Researcher: An arginine juts from one end of this site, beside a long strip of mostly nonpolar side chains. The target is a cyclic nucleotide-binding domain-containing protein from Burkholderiales, possibly just one domain of it, and the binder is a 74-residue minibinder.

Target: MNVQQLAQAIGALEAQDALPCKLTADEWKAIAPYLSVRFLRAGEPLMHEGDSDRELFILADGELEVRAQGHVLATIKPGSVVGEGTFFSGQPRSATVVPSQAGVAWGLKWDRFNALANKQPRLAVDLIKGLAAVLAIRMREAVLVGHFS

Starting binder: MSEEESEEAEEKIRKNRRKKEALLRKLLKVLERLDKAEDEDDPEFDMESIQEIIEIFQELIKLIEEMKELMKQQ

Backbone model:
């Protein structure tokens, strides 16, 4: 599984909150060493409420459910992200995230993002601009639902 | 809940929303500056912009968690 699948999911913008990165294929190849692939199985949590790992995930294929207190709070489509709350804040995960079907996600750890920023700050700017757009969309939704994962 | 307590809760909610809106406007200004500087190779500006965006995200997350607490008291 390569980063082109991720770029295609983002470029399709199927999710309203898809990460709107205008990165070239070569730029995605330069970012790829800072990412890790995660293969998803339906029903096997990607993250649990209370976990403290500072990692966000970008969904390349499949579908995720964000769950807390016995409720499904949101559904995540390819091109969108989860885990941004703990990634930026360092606070424990506020929800459990479970794939509803098989898929692929790409993880970005906080330390790896900082390494990218120090080595190639322009690429880090382009990535974080996309994360800012996702956060803005979710802030509007959070007025209605009130969560980050 | 008394009328006074209800008005206090509403004011806290309005303050939270105003703070989130102000942070969103600040974020948009940073993004605009980055777009205007797109063709310039300025690593120090890029690093400063990344740090400012991170700080805005951290403040927004804090405000969203505060709003969750305010809504539980409704």
């Amino acid at each position: 599984m390569n980063v082109q699948q991720l770029a295609q999911a983002i470029g399709a913008l199927e999710a309203q909150d898809a990460l709107p990165c205008k990165l070239t294929a070569d730029e995605w190849k330069a970012i790829a060493p800072y990412l890790s692939v995660r293969f998803l199985r339906a029903g096997e949590p990607l993250m649990h409420e209370g976990d403290s790992d500072r990692e966000l995930f970008i969904l390349a294929d499949g579908e995720l459910e964000v769950r807390a207190q016995g409720h499904v709070l949101a559904t995540i489509k390819p091109g969108s992200v989860v885990g941004e709350g703990t990634f930026f804040s360092g606070q424990p995960r506020s929800a459990t995230v479970v794939p509803s079907q098989a898929g692929v996600a790409w993880g970005l750890k906080w330390d790896r993002f900082n390494a990218l920023a120090n080595k190639q700050p322009r690429l880090a700017v382009d990535l974080i601009k996309g994360l800012a757009a996702v956060l803005a969309i979710r802030m509007r939704e959070a007025v209605l639902v009130g969560h980050f994962s | 809940m008394s009328e006074e307590e209800s008005e206090e809760a509403e004011e806290k909610i309005r303050k939270n929303r105003r703070k989130k809106e102000a942070l969103l406007r600040k974020l948009l200004k940073v993004l605009e500056r980055l777009d205007k500087a797109e063709d310039e190779d300025d690593p120090e500006f890029d690093m400063e912009s990344i740090q400012e965006i991170i700080e805005i995200f951290q403040e927004l997350i804090k405000l969203i968690e505060e709003m969750k607490e305010l809504m539980k008291q409704q």

How do they fit together?

Modeller: Nothing here is measured, so every structure and every effect on binding is a prediction. That arginine is the target's Arg122, which meets the loop between the binder's two helices. Binder helix 1 lies along target residues Val125 to Met139, while helix 2 covers a patch that includes the target's Phe88, Trp110, Phe113 and Ile128.

Researcher: What does E38A+D41Q+F57H+K68Y do?

Modeller: It is predicted to diminish binding sharply, and no reliable pose emerges. The binder's Phe57 lies against the target's Phe88, Leu131, Ala132 and Leu135, a greasy setting that probably suits polar histidine poorly. The swaps at 38, 41 and 68 may share the blame.

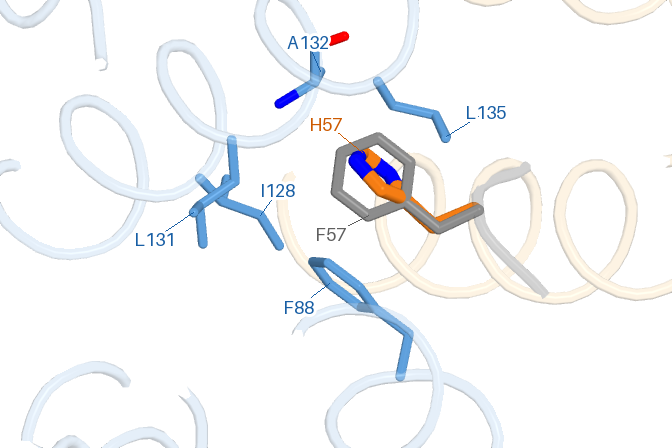
F57H beside the target's Phe88, Leu131 and Leu135, with the old side chain gray, the new one orange and target residues blue. These views use one predicted model apiece and draw its polar contacts as dashes; the discussion ignores those that don't recur across predictions.

Researcher: And E40Y+I50K?

Modeller: The predicted effect is strongly negative, with no trustworthy placement. Ile50, in binder helix 2, nestles among the target's Phe113, Ala124, Val125 and Ile128, where burying a lysine charge would likely be costly. The loop swap removes an acid near Arg122 and could contribute.

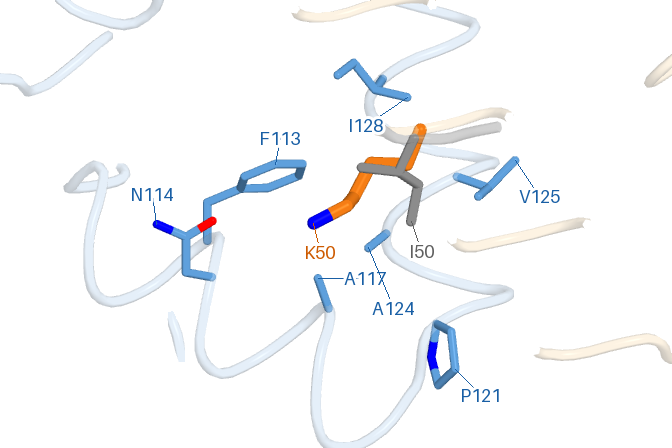
I50K with the target's Phe113, Ala124, Val125 and Ile128.

Researcher: How about E38L+D46P+I61K+I64Y?

Modeller: The modelled interface deteriorates severely, leaving the pose uncertain. Proline cannot keep the salt bridge from the binder's Asp46 to Arg122 and may disturb helix 2. Lysine adds charge where Ile61 rests on the target's Gly85 and Ser89. Either could matter, but the four swaps cannot be separated.

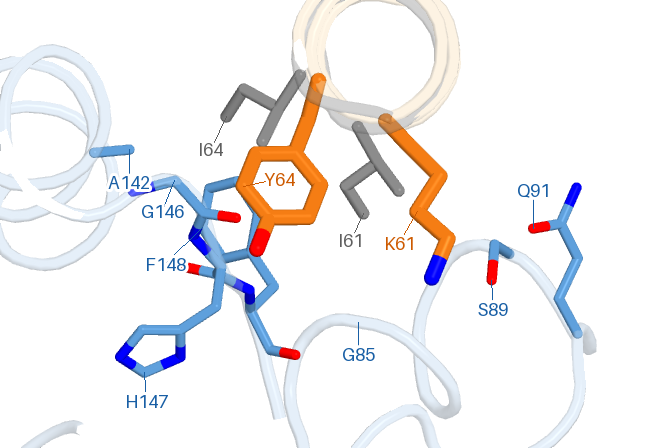
I61K and I64Y laid onto the earlier design's pose, near the target's Gly85, Ser89 and Phe148.

Researcher: What happens with I50F+I53F?

Modeller: This mutant is predicted to diminish binding greatly. Both new rings reach the target's Phe88, but the binder's residue 50 leaves Ala124 and Val125, and the pose shifts. Helix 1 loses contacts with Ala132 and Lys129. The extra bulk seems to push the binder out of its seat.

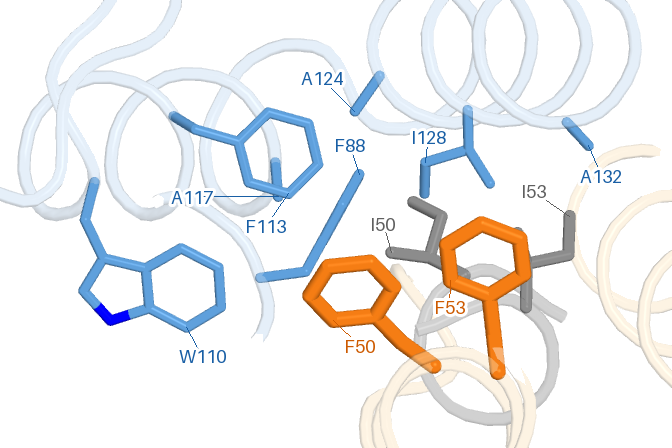
I50F and I53F among the target's Phe88, Trp110, Phe113 and Ile128.

Researcher: And I50Y+K68G?

Modeller: The predicted effect is heavily negative, and the binder finds no dependable position. Tyrosine brings a large ring and a hydroxyl to the nonpolar pocket that holds Ile50. The binder's Lys68 only grazes the target's Ser94, so I suspect the tyrosine, though glycine can also weaken a helix.

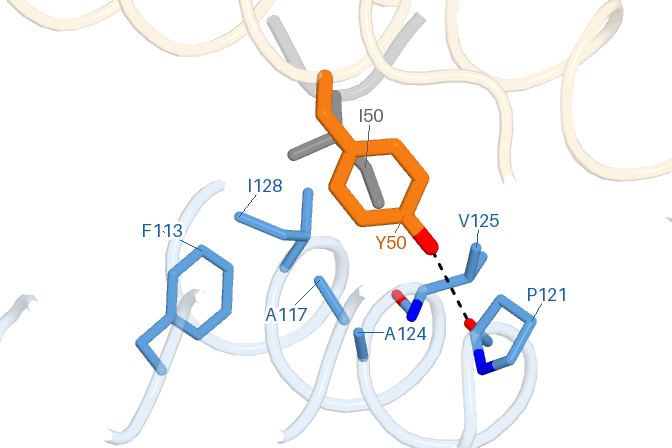
I50Y with the target's Phe113, Val125 and Ile128.

Researcher: What about L27K+L31I+I53L+F57M, across both helices?

Modeller: The modelled interface deteriorates markedly. The binder's Lys27 still touches Ala132, now bringing a charge to a nonpolar spot, and Ile31 keeps Lys129 but loses Ala132. Leu53 stays on Ile128, while Met57 trades Leu131 for Ile128. Such modest contact changes do not fully explain so large a drop.

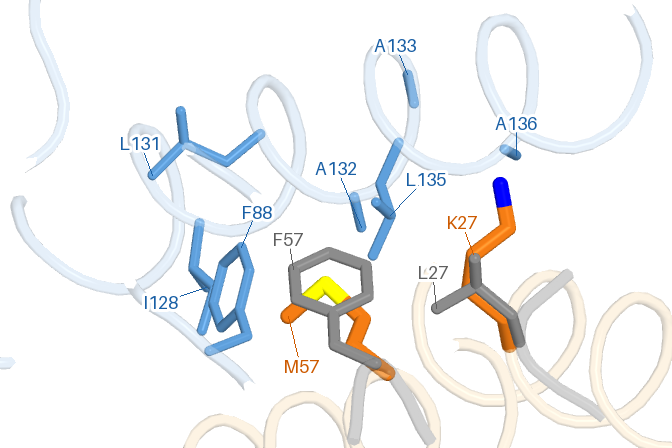
F57M and L27K around the target's Phe88, Ala132 and Leu135.

Researcher: How does E38Q+L60F fare?

Modeller: The predicted effect is about neutral, so the starting design remains the current lead. The binder's Gln38 keeps the backbone hydrogen bond to Arg122, which needs no acidic side chain. Phe60 rests on Met139 just as leucine does, suggesting room for a ring there without a clear reward.

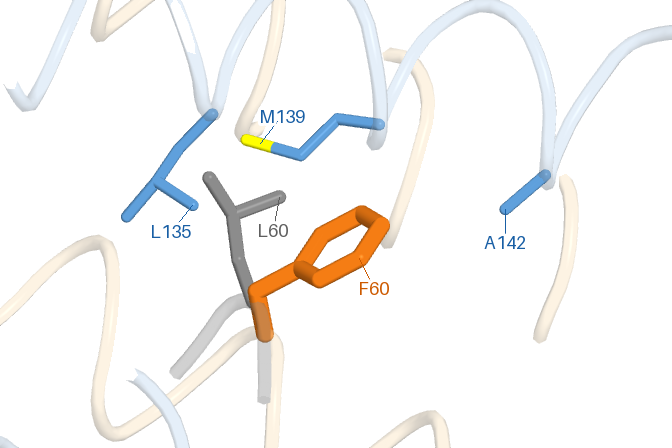
L60F near the target's Leu135, Met139 and Ala142.

Researcher: And D35E+P43F+I54V+I64M?

Modeller: It is predicted to diminish binding. The binder's Glu35 preserves the salt bridge to Lys129, Phe43 picks up Pro121, and Met64 reaches Met139. However, the shorter Val54 keeps Trp110 and loses Phe88. A gap in that aromatic patch may outweigh the gains at the edges.

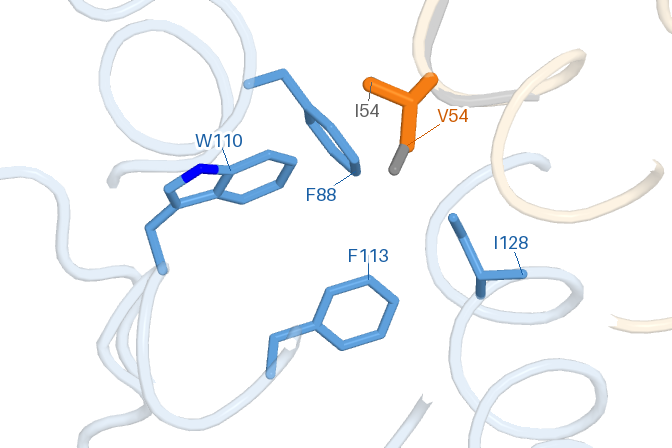
I54V beside the target's Phe88 and Trp110.

Researcher: What does D35L+I53V give?

Modeller: A large negative predicted effect, with no credible pose. Leucine cannot replace the salt bridge between Asp35, in binder helix 1, and the target's Lys129. Valine shortens a side chain that leans on Ile128. Both losses are plausible causes.

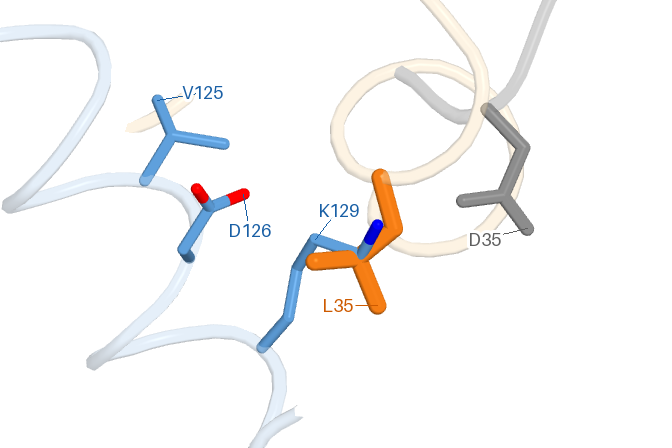
D35L laid onto the earlier design's pose, near the target's Val125, Asp126 and Lys129.

Researcher: And E38D+Q58D?

Modeller: The modelled interface deteriorates badly. The binder's Asp38 retains the backbone bond to Arg122 but sits close to the target's Asp126, where like charges probably repel. In helix 2, Asp58 loses the hydrogen bond that glutamine makes to the backbone of Phe88.

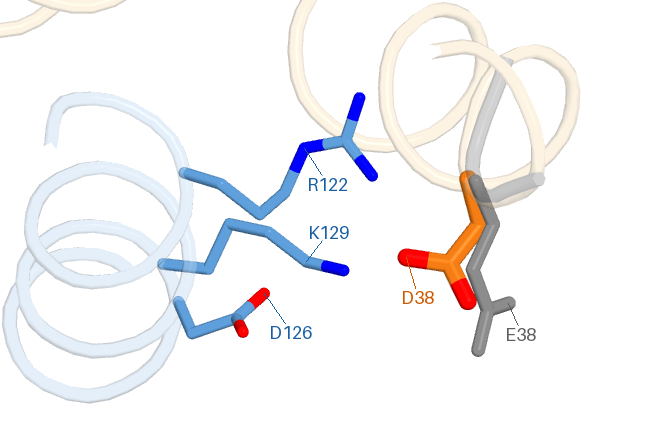
E38D with the target's Arg122, Asp126 and Lys129.

Researcher: What about M47R+M71Q?

Modeller: This pair is predicted to boost binding and becomes the current lead. The binder's Met47 rests on Ala117 and Pro121. Arginine keeps Pro121 and adds a hydrogen bond to the backbone of the target's Asn118, so a long chain with a polar tip seems to suit this rim. Gln71 brushes Gly146, where methionine has no lasting contact, and may also help.

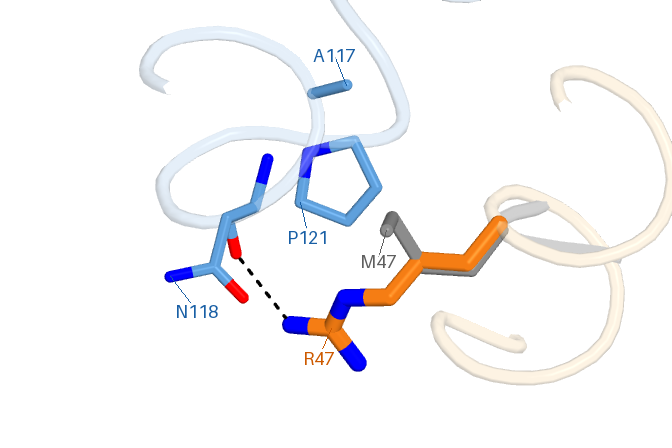
M47R beside the target's Ala117, Asn118 and Pro121.

Researcher: On that background, what does K20W+R47Y+I53Y+Q58M do?

Modeller: The predicted effect is severely negative, and the pose becomes unreliable. The swaps remove the side chains that bond to the target's backbone at Asn118 and Phe88. They also put large rings where the binder's Lys20 meets Val143 and Ile53 meets Ile128. Crowding and lost bonds could both contribute.

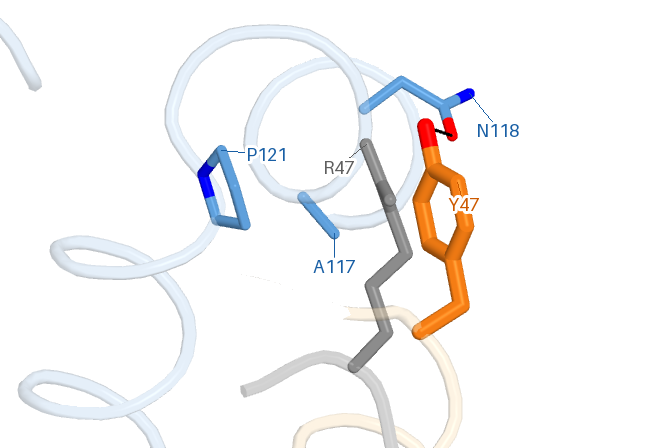
R47Y near the target's Ala117, Asn118 and Pro121.

Researcher: And F57L+Q58K+I64Y+K68R, all in helix 2?

Modeller: The modelled interface improves, making this the current lead, with Arg47 and Gln71 retained. The binder's Leu57 keeps Phe88, Ala132 and Leu135 but releases Met139, which Tyr64 covers. Leu60 and Ile61 now reach Leu135, and Ile54 reaches Ile128, so the smaller leucine may let the helix settle closer. Lys58 gives up the hydrogen bond to Phe88, evidently an affordable loss here, and positions 64 and 68 leave Phe148. No one swap can claim the gain.

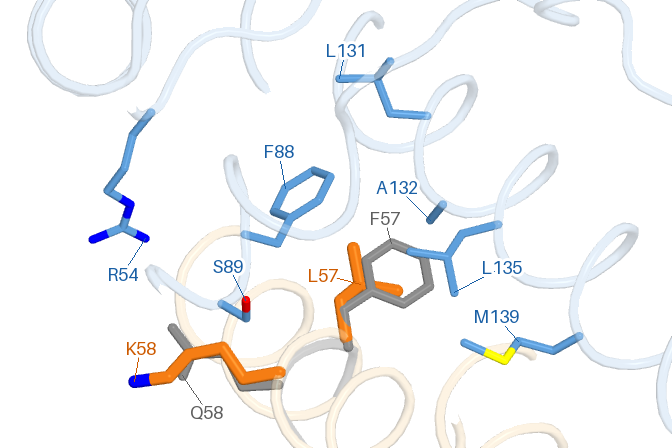
F57L and Q58K with the target's Phe88, Ser89, Ala132 and Leu135.

Researcher: How does R17I+R47I+L57K+R68K compare?

Modeller: It is predicted to diminish binding drastically, with no convincing pose. Isoleucines cannot make the hydrogen bonds from the binder's Arg17 and Arg47 to the target's backbone at Gly146 and Asn118. Lys57 would also carry a charge between Phe88 and Leu135, probably a poor match.

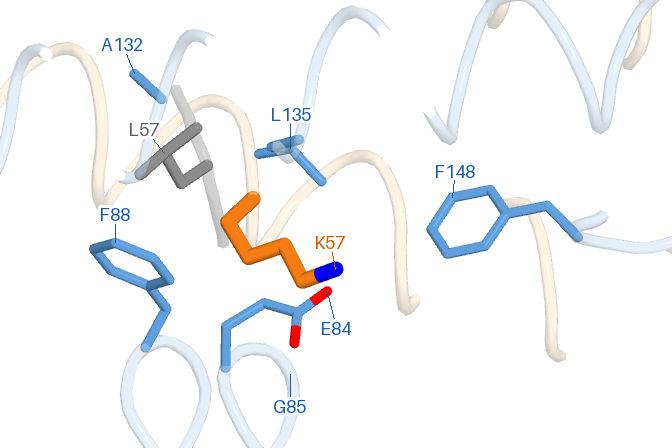
L57K among the target's Phe88, Ala132 and Leu135.

Researcher: What about D46V+I54M?

Modeller: The predicted effect is negative. The binder's Val46 keeps Pro121 but loses Val125 and the Arg122 salt bridge. Met54 exchanges Phe88 for Phe113, and helix 1 sheds contacts with Lys129, Ala132 and Ala136. As with Val54, losing Phe88 accompanies a decline, though the missing acid could equally explain it.

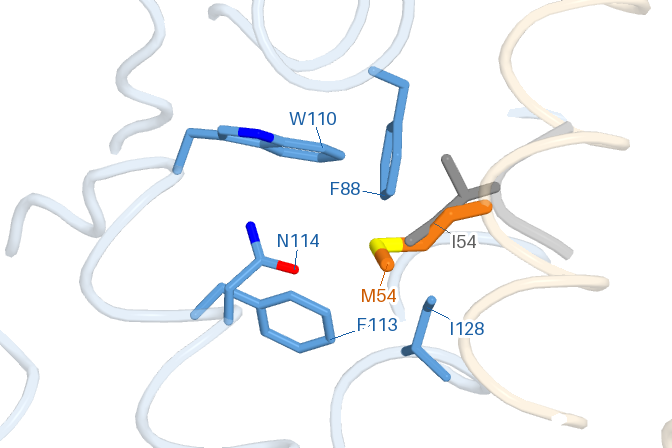
I54M with the target's Phe88, Trp110, Phe113 and Ile128.

Researcher: And L24Q+L34I+D46E+R68L?

Modeller: The modelled interface deteriorates steeply. The binder's Glu46 keeps the Arg122 salt bridge and adds a bond to its backbone, while Leu68 reaches Gly146, His147 and Phe148. But Gln24 lets go of Ala136, Ile34 loses Lys129, Ile50 loses Ile128, and the backbone bond from Glu40 to Arg122 disappears. Gains at the ends apparently cannot repay looser central packing.

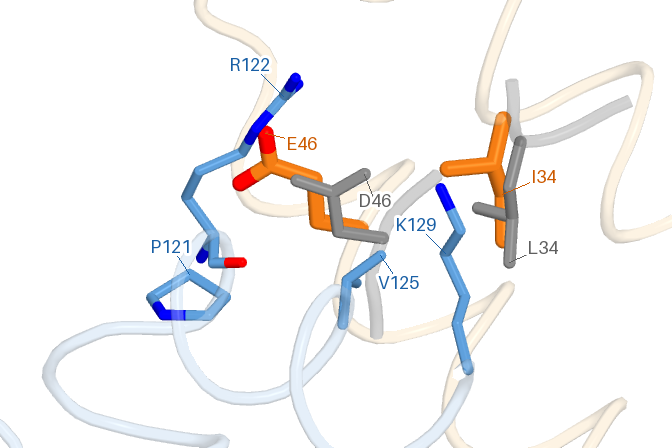
D46E and L34I near the target's Pro121, Arg122, Val125 and Lys129.

Researcher: What does A37F+E38D+I50M+L60I do?

Modeller: It is predicted to diminish binding by a wide margin. The binder's Met50 loses Phe113 and Ile128, suggesting that it fills the pocket less well than branched isoleucine. Asp38 again approaches the target's Asp126, Phe37 finds no stable partner, and Ile60 moves from Leu135 to Met139.

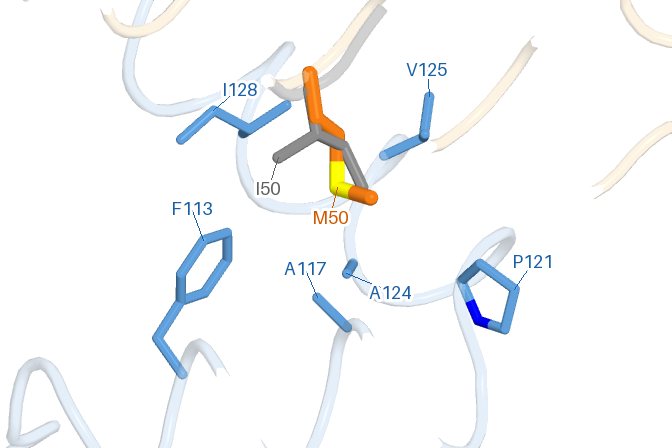
I50M among the target's Phe113, Ala124, Val125 and Ile128.

Researcher: Which design comes out best overall?

Modeller: The one carrying M47R+F57L+Q58K+I64Y+K68R+M71Q. It is predicted to bind better than the start, and its interface is modelled with confidence. In it, the binder's Gln71 bonds to the backbone of Gly146 and rests against His147.

Final binder: MSEEESEEAEEKIRKNRRKKEALLRKLLKVLERLDKAEDEDDPEFDRESIQEIIEILKELIKLYEEMRELQKQQ

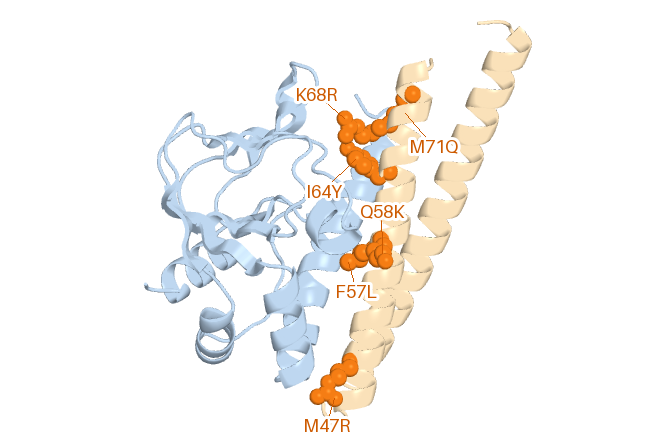
The whole final complex, with the target pale blue, the binder pale orange and side chains that differ from the start as orange spheres.

Researcher: So what does this target want from a binder?

Modeller: The predictions favor a snug nonpolar core with polar anchors around it, though the swaps always come in groups, so each preference is an inference. In binder helix 2, that means isoleucine at 50 against Phe113, Val125 and Ile128, isoleucines at 53, 54 and 61, and leucine or phenylalanine at 57 between Phe88 and Leu135. In helix 1, leucines at 24, 27, 31 and 34 follow the target helix from Ala136 to Val125.

Around that core, they favor acids at binder positions 35 and 46 for Lys129 and Arg122, and hydrogen-bond donors at 17, 47 and 71 for the target's backbone at Gly146 and Asn118. They disfavor charged or polar groups in the core, large rings at 50 or 53, side chains at 54 that miss Phe88, and aspartate at 38 beside the target's Asp126.